Interviewer: The target is a DUF4131 domain-containing protein from Thermodesulfobacteriales, and the binder is a small designed protein.
Target sequence: MKKLSLSILFLVLAAGAFWYMKHHGHKAYTVEEVLSQASALNGQRVCVRGTVRKPFSALVAGYFRLEGASGTSLHVITNGAVPQPETKTTVCGTFREAYRLGALSLPVIIVP
Starting binder, the first template: SKEKIKLIEKLMIETTIETIEVITEIIRIQNANYYDEDKLEKLKKKFIENVIYYIKLLILYLEEQAQQHHQ

Backbone model:
């Protein structure tokens, strides 16, 4: 019976998983940080932390507001799925400084 | 005793299975375009707790085996 082999294998797996979690954490901006660097981040993929407000989901599109600690918000557009309202959420997508939403041009994150 | 060793082995296997499930969910969440930070934090805590628990089980397993070899 190879019980020590299996234990070594588990510990190697656990160490690898720990390394993965440490190195696959994306740099996450706050809402305020993204907006302060909007021109530099325009067109780039970013991850942003905030609180989900007023999510809305339709068949092929979703929307929610991501609110920062200061109360400032960033608009998020998705392909349908949205997070639960009032959760602390990290969102990753392409940042657009002046995305057209009807008559307005607003900073948004577009989730693919 | 042999019964205690088999119980420890069972717990080690169960902890391994649960830990793999937790790792899989963490990877799925970290590759998502959005995720609930509280859920991810809880899963990471569960992962660490399971690894610590497994190590404690392994120590007990080795101690129990050593005791049986001296009797």
């Amino acid at each position: 019976m190879k019980k020590l082999s299996l234990s070594i294998l588990f510990l190697v797996l656990a160490a690898g998983a720990f390394w993965y979690m440490k190195h696959h954490g994306h740099k996450a901006y706050t809402v305020e940080e993204v907006l302060s660097q909007a021109s530099a981040l325009n067109g780039q993929r970013v991850c942003v932390r905030g609180t989900v407000r007023k999510p809305f989901s339709a068949l092929v599109a979703g929307y929610f507001r991501l609110e920062g600690a200061s109360g400032t918000s960033l608009h998020v557009i998705t392909n349908g799925a949205v997070p639960q309202p009032e959760t602390k959420t990290t969102v990753c997508g392409t940042f657009r400084e002046a995305y057209r939403l009807g008559a307005l041009s607003l900073p948004v994150i577009i989730v693919p | 005793s042999k019964e205690k060793i088999k119980l420890i082995e069972k717990l080690m296997i169960e902890t391994t299975i649960e830990t793999i499930e937790v790792i899989t969910e963490i990877i799925r969440i970290q590759n998502a375009n959005y995720y609930d930070e509280d859920k991810l934090e809880k899963l990471k805590k569960k992962f660490i707790e399971n690894v610590i628990y497994y190590i404690k089980l392994l120590i007990l397993y080795l101690e129990e085996q050593a005791q049986q070899h001296h009797q």
What are the results based on?

Designer: Everything here is computed, not measured: the structures are modelled, and each change in binding reflects how a structure prediction model scores that variant's interface.

Interviewer: Start on the binder's second helix, with isoleucine 55 to valine. What does the prediction say?

Designer: This variant ranks about level with the template, which stays as it is. Ile55 packs against the target's Leu11, while Val55 only grazes it. Elsewhere, the backbone of the binder's Gln30 picks up a hydrogen bond to the target's His26. Valine is only slightly smaller than isoleucine and just as greasy, which may be why so little changes.

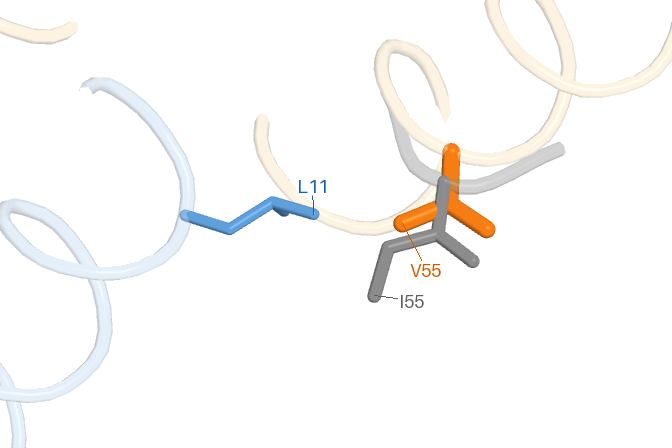
Isoleucine 55 to valine in close-up, with the old side chain gray, the new one orange and the target's Leu11 blue. Dashes in these pictures mark polar contacts in a single prediction; only those that persist from model to model count as bonds in the text.

Interviewer: Now the first helix: glutamate 9 to glutamine. How does that replacement fare?

Designer: Predicted affinity hardly moves, so the template is kept. Glu9 rests against the target's Lys3 and forms a salt bridge with it. Gln9 keeps the packing but, having no charge, gives up the salt bridge. The likely reading is that this charge pair adds little to the predicted binding.

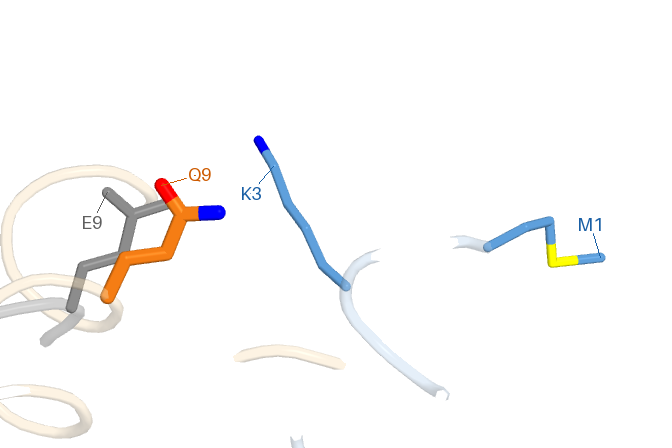
Glutamate 9 to glutamine, drawn with the target's Met1 and Lys3.

Interviewer: Near the end of the second helix, what about tyrosine 61 to arginine?

Designer: The calculation neither favors nor disfavors it to any real degree, and the template carries on unchanged. Tyr61 packs on the target's Lys3. Arg61 leaves that lysine, perhaps because both are positively charged, and hydrogen bonds to the target's Ser7 instead. One modest contact is swapped for another.

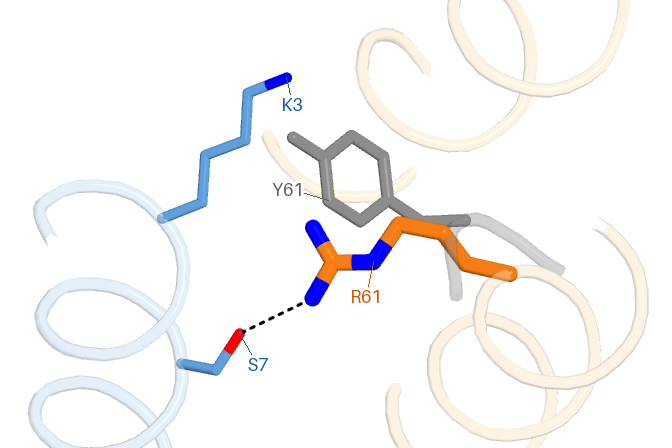
Tyrosine 61 to arginine, drawn with the target's Lys3 and Ser7.

Interviewer: In the middle of that helix, valine 51 to glutamate?

Designer: This one ranks far lower, and the template stays. Val51 makes only light contact with the target's Phe10 and Ala14, yet it faces a greasy surface. With Glu51 the model no longer settles on a placement it trusts, so there are no new contacts to read. The probable cause is a negative charge pushed against nonpolar side chains that offer it no partner.

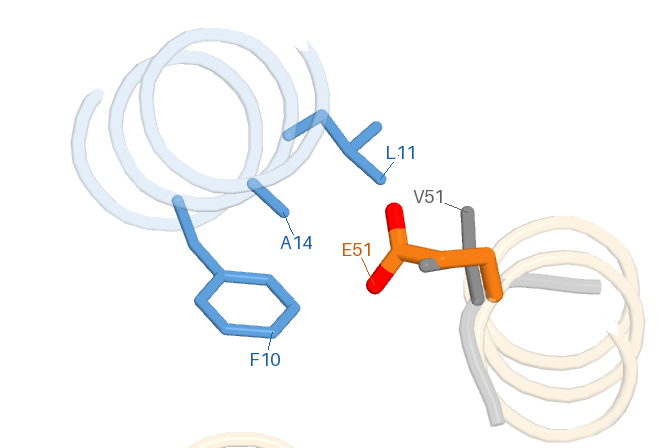
Valine 51 to glutamate, drawn with the target's Phe10, Leu11 and Ala14.

Interviewer: Next, two replacements together: aspartate 36 to glutamate, in the binder's short strand, and leucine 58 to methionine, on the second helix.

Designer: The pair comes out about even in the prediction, and the template is retained. Asp36 lies loosely along the target's Thr87, Lys88 and Thr89, and the longer Glu36 packs on Thr87. Leu58 sits on the target's Ser7, and Met58 keeps that contact while reaching Leu11 as well. Both replacements preserve the character of the original side chain, charged in one case and greasy in the other, which fits the small effect.

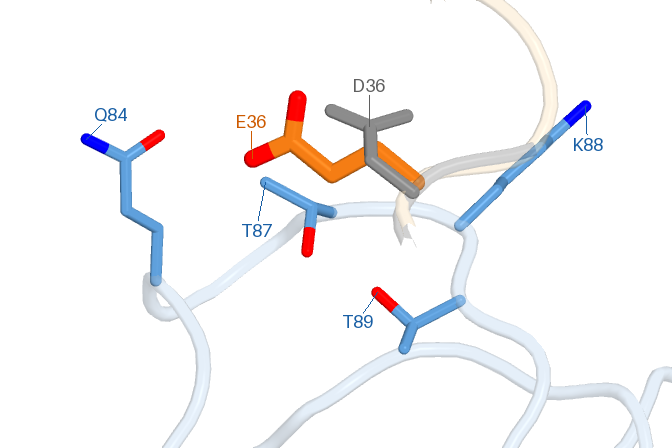
Aspartate 36 to glutamate, drawn with the target's Gln84, Thr87, Lys88 and Thr89.

Interviewer: Glutamate 37 to lysine reverses a charge at the start of the second helix. What follows?

Designer: Predicted affinity stays about where it was, so this variant isn't carried forward. Glu37 packs on the target's Arg49 and Lys88, pairs with Lys88 through the backbone, and hydrogen bonds to Thr90. Lys37 loses all of that and sits near Arg49, a positive charge beside another. Meanwhile the binder's Tyr34 drops Val82 and moves onto the target's Phe64 and Val111, and Tyr35 gains Cys92. Those new contacts may offset the losses, though the contacts alone can't settle it.

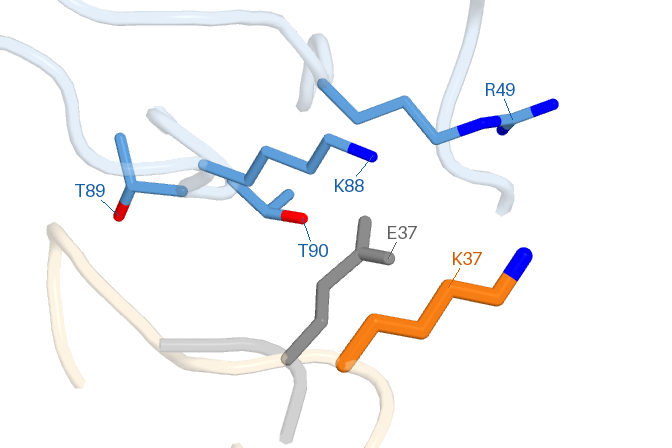
Glutamate 37 to lysine, drawn with the target's Arg49, Lys88, Thr89 and Thr90.

Interviewer: Back to position 9, this time glutamate 9 to serine.

Designer: It ranks about the same as the template, which remains in place. Glu9's packing and salt bridge with the target's Lys3 give way to a single hydrogen bond from Ser9 to that lysine. As with glutamine, the lost charge costs almost nothing in the prediction.

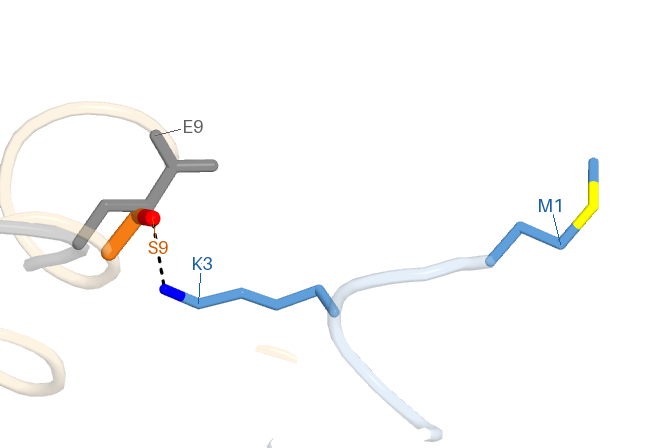
Glutamate 9 to serine, drawn with the target's Met1 and Lys3.

Interviewer: And position 61 again, with tyrosine 61 to alanine?

Designer: Again there is no clear shift in the ranking, and the template holds. Tyr61 packs on the target's Lys3, whereas Ala61 is too short to keep any steady contact. Along with the arginine variant, this suggests that the tyrosine's hold on Lys3 contributes little here.

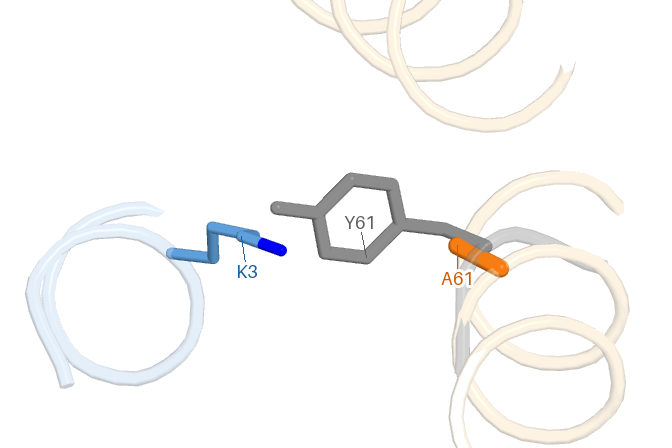
Tyrosine 61 to alanine, drawn with the target's Lys3.

Interviewer: Moving to the short strand, tyrosine 34 to methionine.

Designer: This variant ranks higher and becomes the new template. Tyr34 packs on the target's Ala81, Val82, Pro83 and Val91, and its side chain hydrogen bonds to the backbone of Val82. Met34 gives up that bond and the contacts with Val82 and Pro83, keeps Ala81 and Val91, and adds Phe64 and Thr78. A plausible reason is that a flexible, nonpolar side chain suits this mostly greasy patch better than a rigid ring with a polar hydroxyl.

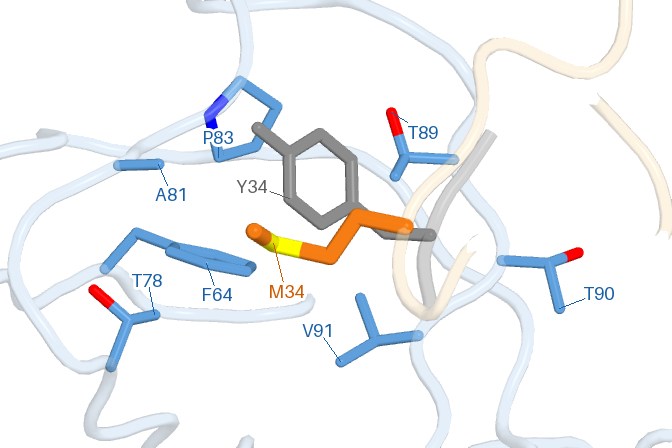
Tyrosine 34 to methionine, drawn with the target's Phe64, Thr78, Ala81, Pro83, Thr89, Thr90 and Val91.

Interviewer: On the methionine 34 template, two replacements go in at once: glutamate 9 to aspartate and tyrosine 54 to leucine.

Designer: The calculation strongly disfavors the pair, so the template doesn't change. Asp9 still packs on the target's Lys3 and forms a salt bridge with it. Tyr54 packs on the target's Ser7 and Phe10 and hydrogen bonds to Ser7, but Leu54 keeps only Phe10. Further along the second helix, Phe47 loses Ala17, Leu58 loses Ser7 and Tyr61 loses Lys3. Leucine can't make the tyrosine's hydrogen bond, which may be part of the drop, but the two replacements aren't separated.

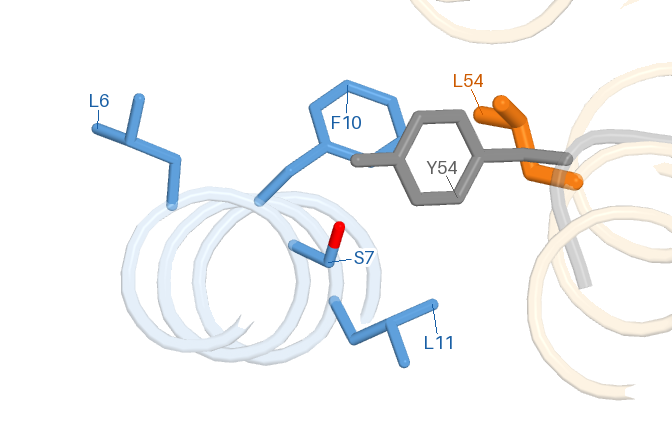
Tyrosine 54 to leucine, drawn with the target's Leu6, Ser7, Phe10 and Leu11.

Interviewer: Aspartate 36 to methionine trades a charge for a greasy side chain. Where does it land?

Designer: Roughly level with the template, which goes forward untouched. Asp36 makes only loose contact with the target's Thr87, Lys88 and Thr89, while Met36 packs on Gln84 and Thr87. The binder's Lys44 also settles against the target's Met21. This spot seems to accept either a charged or a nonpolar side chain, perhaps because its surroundings are mostly polar and only lightly touched.

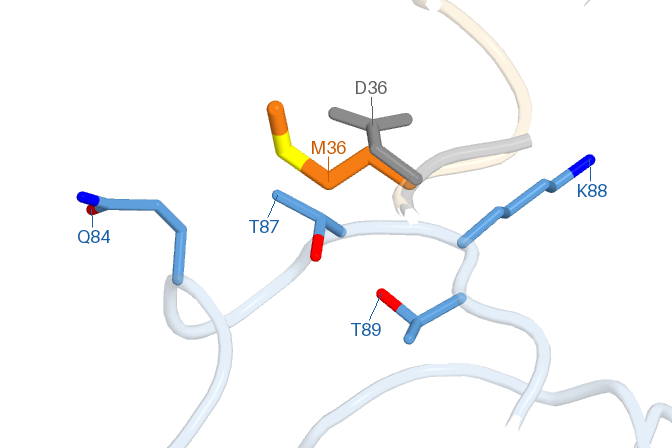
Aspartate 36 to methionine, drawn with the target's Gln84, Thr87, Lys88 and Thr89.

Interviewer: On the first helix, threonine 16 to glutamate?

Designer: It comes out ahead in the prediction, and glutamate 16 joins the template. The contacts don't explain why. Thr16 packs on the target's Phe10, and so does Glu16. Nearby, the binder's Tyr54 gains the target's Leu11 while Ile55 loses it, and Phe47 lets go of Ala17.

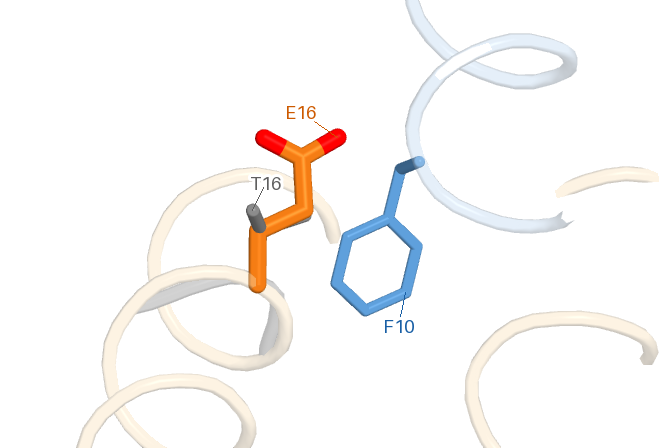
Threonine 16 to glutamate, drawn with the target's Phe10.

Interviewer: With that in place, position 34 is turned back: methionine 34 to tyrosine.

Designer: Predicted affinity falls sharply, so the template keeps its methionine. Met34 packs on the target's Phe64, Thr78, Ala81 and Val91. Tyr34 holds on to Val91 and takes up Val82 and Pro83, but loses the other three. This is the earlier exchange in reverse, made alone both times, so the predicted preference for methionine belongs to this position. The inference about a flexible, nonpolar side chain still fits.

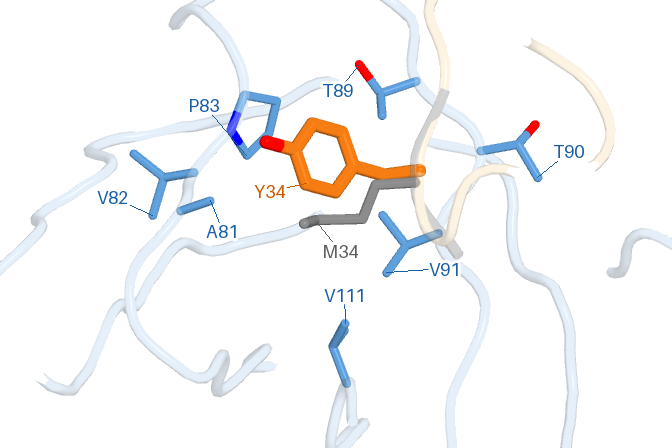
Methionine 34 to tyrosine, drawn with the target's Ala81, Val82, Pro83, Thr89, Thr90, Val91 and Val111.

Interviewer: Another pair: isoleucine 29 to methionine, late in the first helix, and tyrosine 35 to threonine, in the strand.

Designer: Together they rank higher, and both enter the template. Neither Ile29 nor Met29 has a steady contact with the target. Tyr35 pairs with the target's Thr90 through the backbone and packs its ring on that residue. Thr35 keeps the backbone pairing without the packing. The contacts show a loss rather than a gain, so they don't account for the rise, and the credit can't be divided between the two.

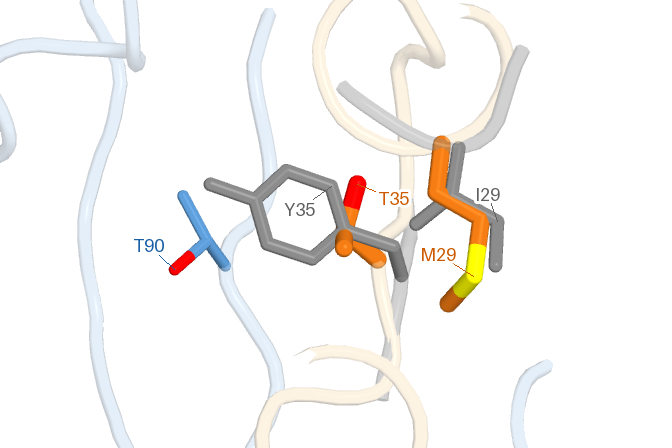
Isoleucine 29 to methionine and tyrosine 35 to threonine, drawn with the target's Thr90.

Interviewer: Now threonine 19 to valine, on the first helix, combined with threonine 35 to tyrosine.

Designer: This variant ranks lower, and the template stands. Val19 packs on the target's Phe10 just as Thr19 does. Tyr35 regains its packing on Thr90 and keeps the backbone pairing. The binder's Glu37 also gains a salt bridge with the target's Arg49, and Ile55 gains Leu11, while Ile27 loses Tyr20 and Met34 loses Pro83. More contacts appear than vanish, so a simple tally doesn't explain the drop, and either replacement could be behind it.

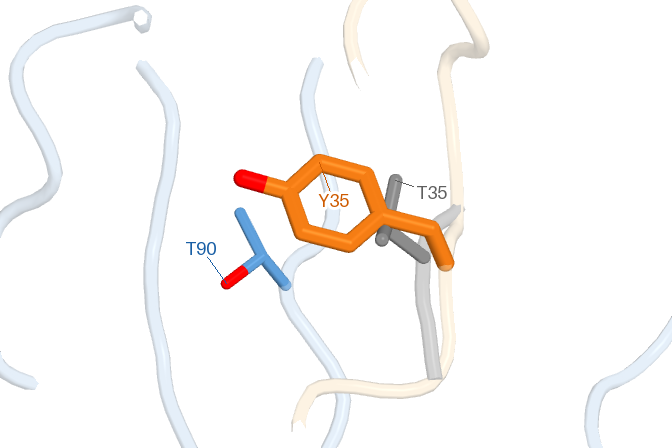
Threonine 35 to tyrosine, drawn with the target's Thr90.

Interviewer: And glutamine 30 to tyrosine, at the end of the first helix, with phenylalanine 47 to alanine on the second?

Designer: The pair falls behind in the prediction, and the template remains. Gln30's side chain hydrogen bonds to the backbone of the target's Met21. Tyr30 packs on Met21 and Gly25 instead, and the backbone bond to His26 survives. Phe47 packs on the target's Ala14, Phe18 and Met21, but Ala47 reaches only Phe18. The loss of a large aromatic side chain from a greasy surface may contribute, though the variant doesn't isolate it.

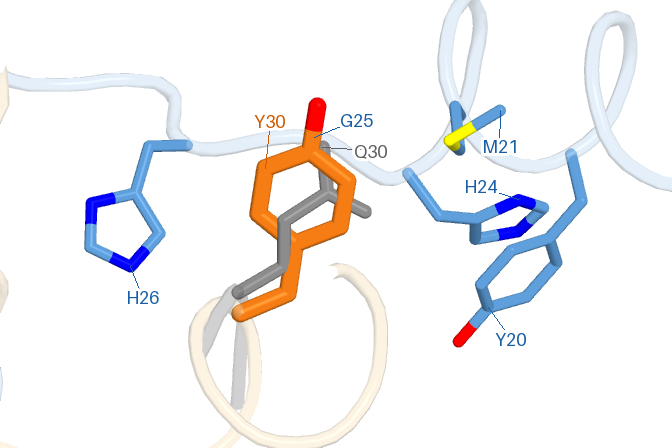
Glutamine 30 to tyrosine, drawn with the target's Tyr20, Met21, His24, Gly25 and His26.

Interviewer: Which design stands at the end?

Designer: The template with threonine 16 to glutamate, isoleucine 29 to methionine, tyrosine 34 to methionine and tyrosine 35 to threonine. It ranks far higher than the starting binder, and its modelled interface is confident.
Final design: SKEKIKLIEKLMIETEIETIEVITEIIRMQNANMTDEDKLEKLKKKFIENVIYYIKLLILYLEEQAQQHHQ

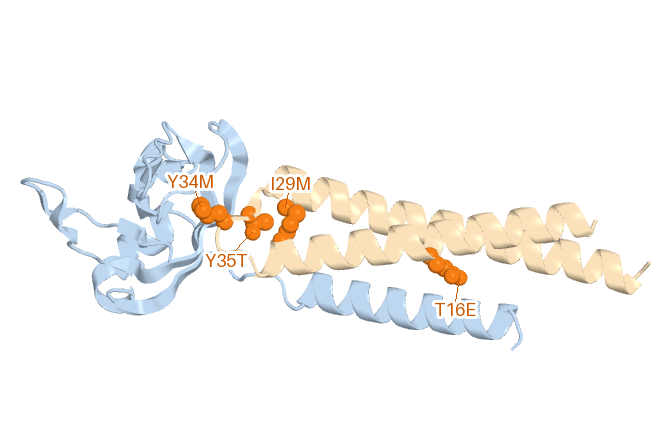
The whole final complex, with the target pale blue, the binder pale orange and the side chains that differ from the start shown as orange spheres.

Interviewer: So what does this target want from a binder?

Designer: The predictions favor a greasy face on the second helix, set against the target's Phe10, Leu11, Ala14, Phe18 and Met21. Position 51 should stay nonpolar, since a negative charge there is heavily disfavored. A large aromatic at 47 looks worth keeping, as does a tyrosine at 54, which both packs and hydrogen bonds to Ser7. The evidence for those two comes from paired replacements, so it is weaker.

In the strand, the clearest lesson is methionine at 34, against Phe64, Thr78, Ala81 and Val91; tyrosine is the choice to avoid. At 35, threonine appears in the better-ranked variants and tyrosine in the poorer ones, but always with a second replacement alongside. The backbone pairing with Thr90 is there either way.

Interviewer: And the remaining positions?

Designer: Glutamate is favored at 16, for reasons the contacts don't reveal. Asn33 hydrogen bonds to the target's Arg45 and pairs with Cys92 through the backbone, so it seems sensible to keep, though it is never varied. Gln30 also looks worth holding, with the doubt that comes from its paired test.

Positions 9, 36, 55 and 61 are forgiving: the replacements tried there alone barely change the predicted binding. They offer room to adjust other properties, but little predicted gain in affinity. The broader caution is that adding contacts isn't enough. Tyrosine 35 touches more of the target than threonine 35, yet the variant that restores it ranks lower.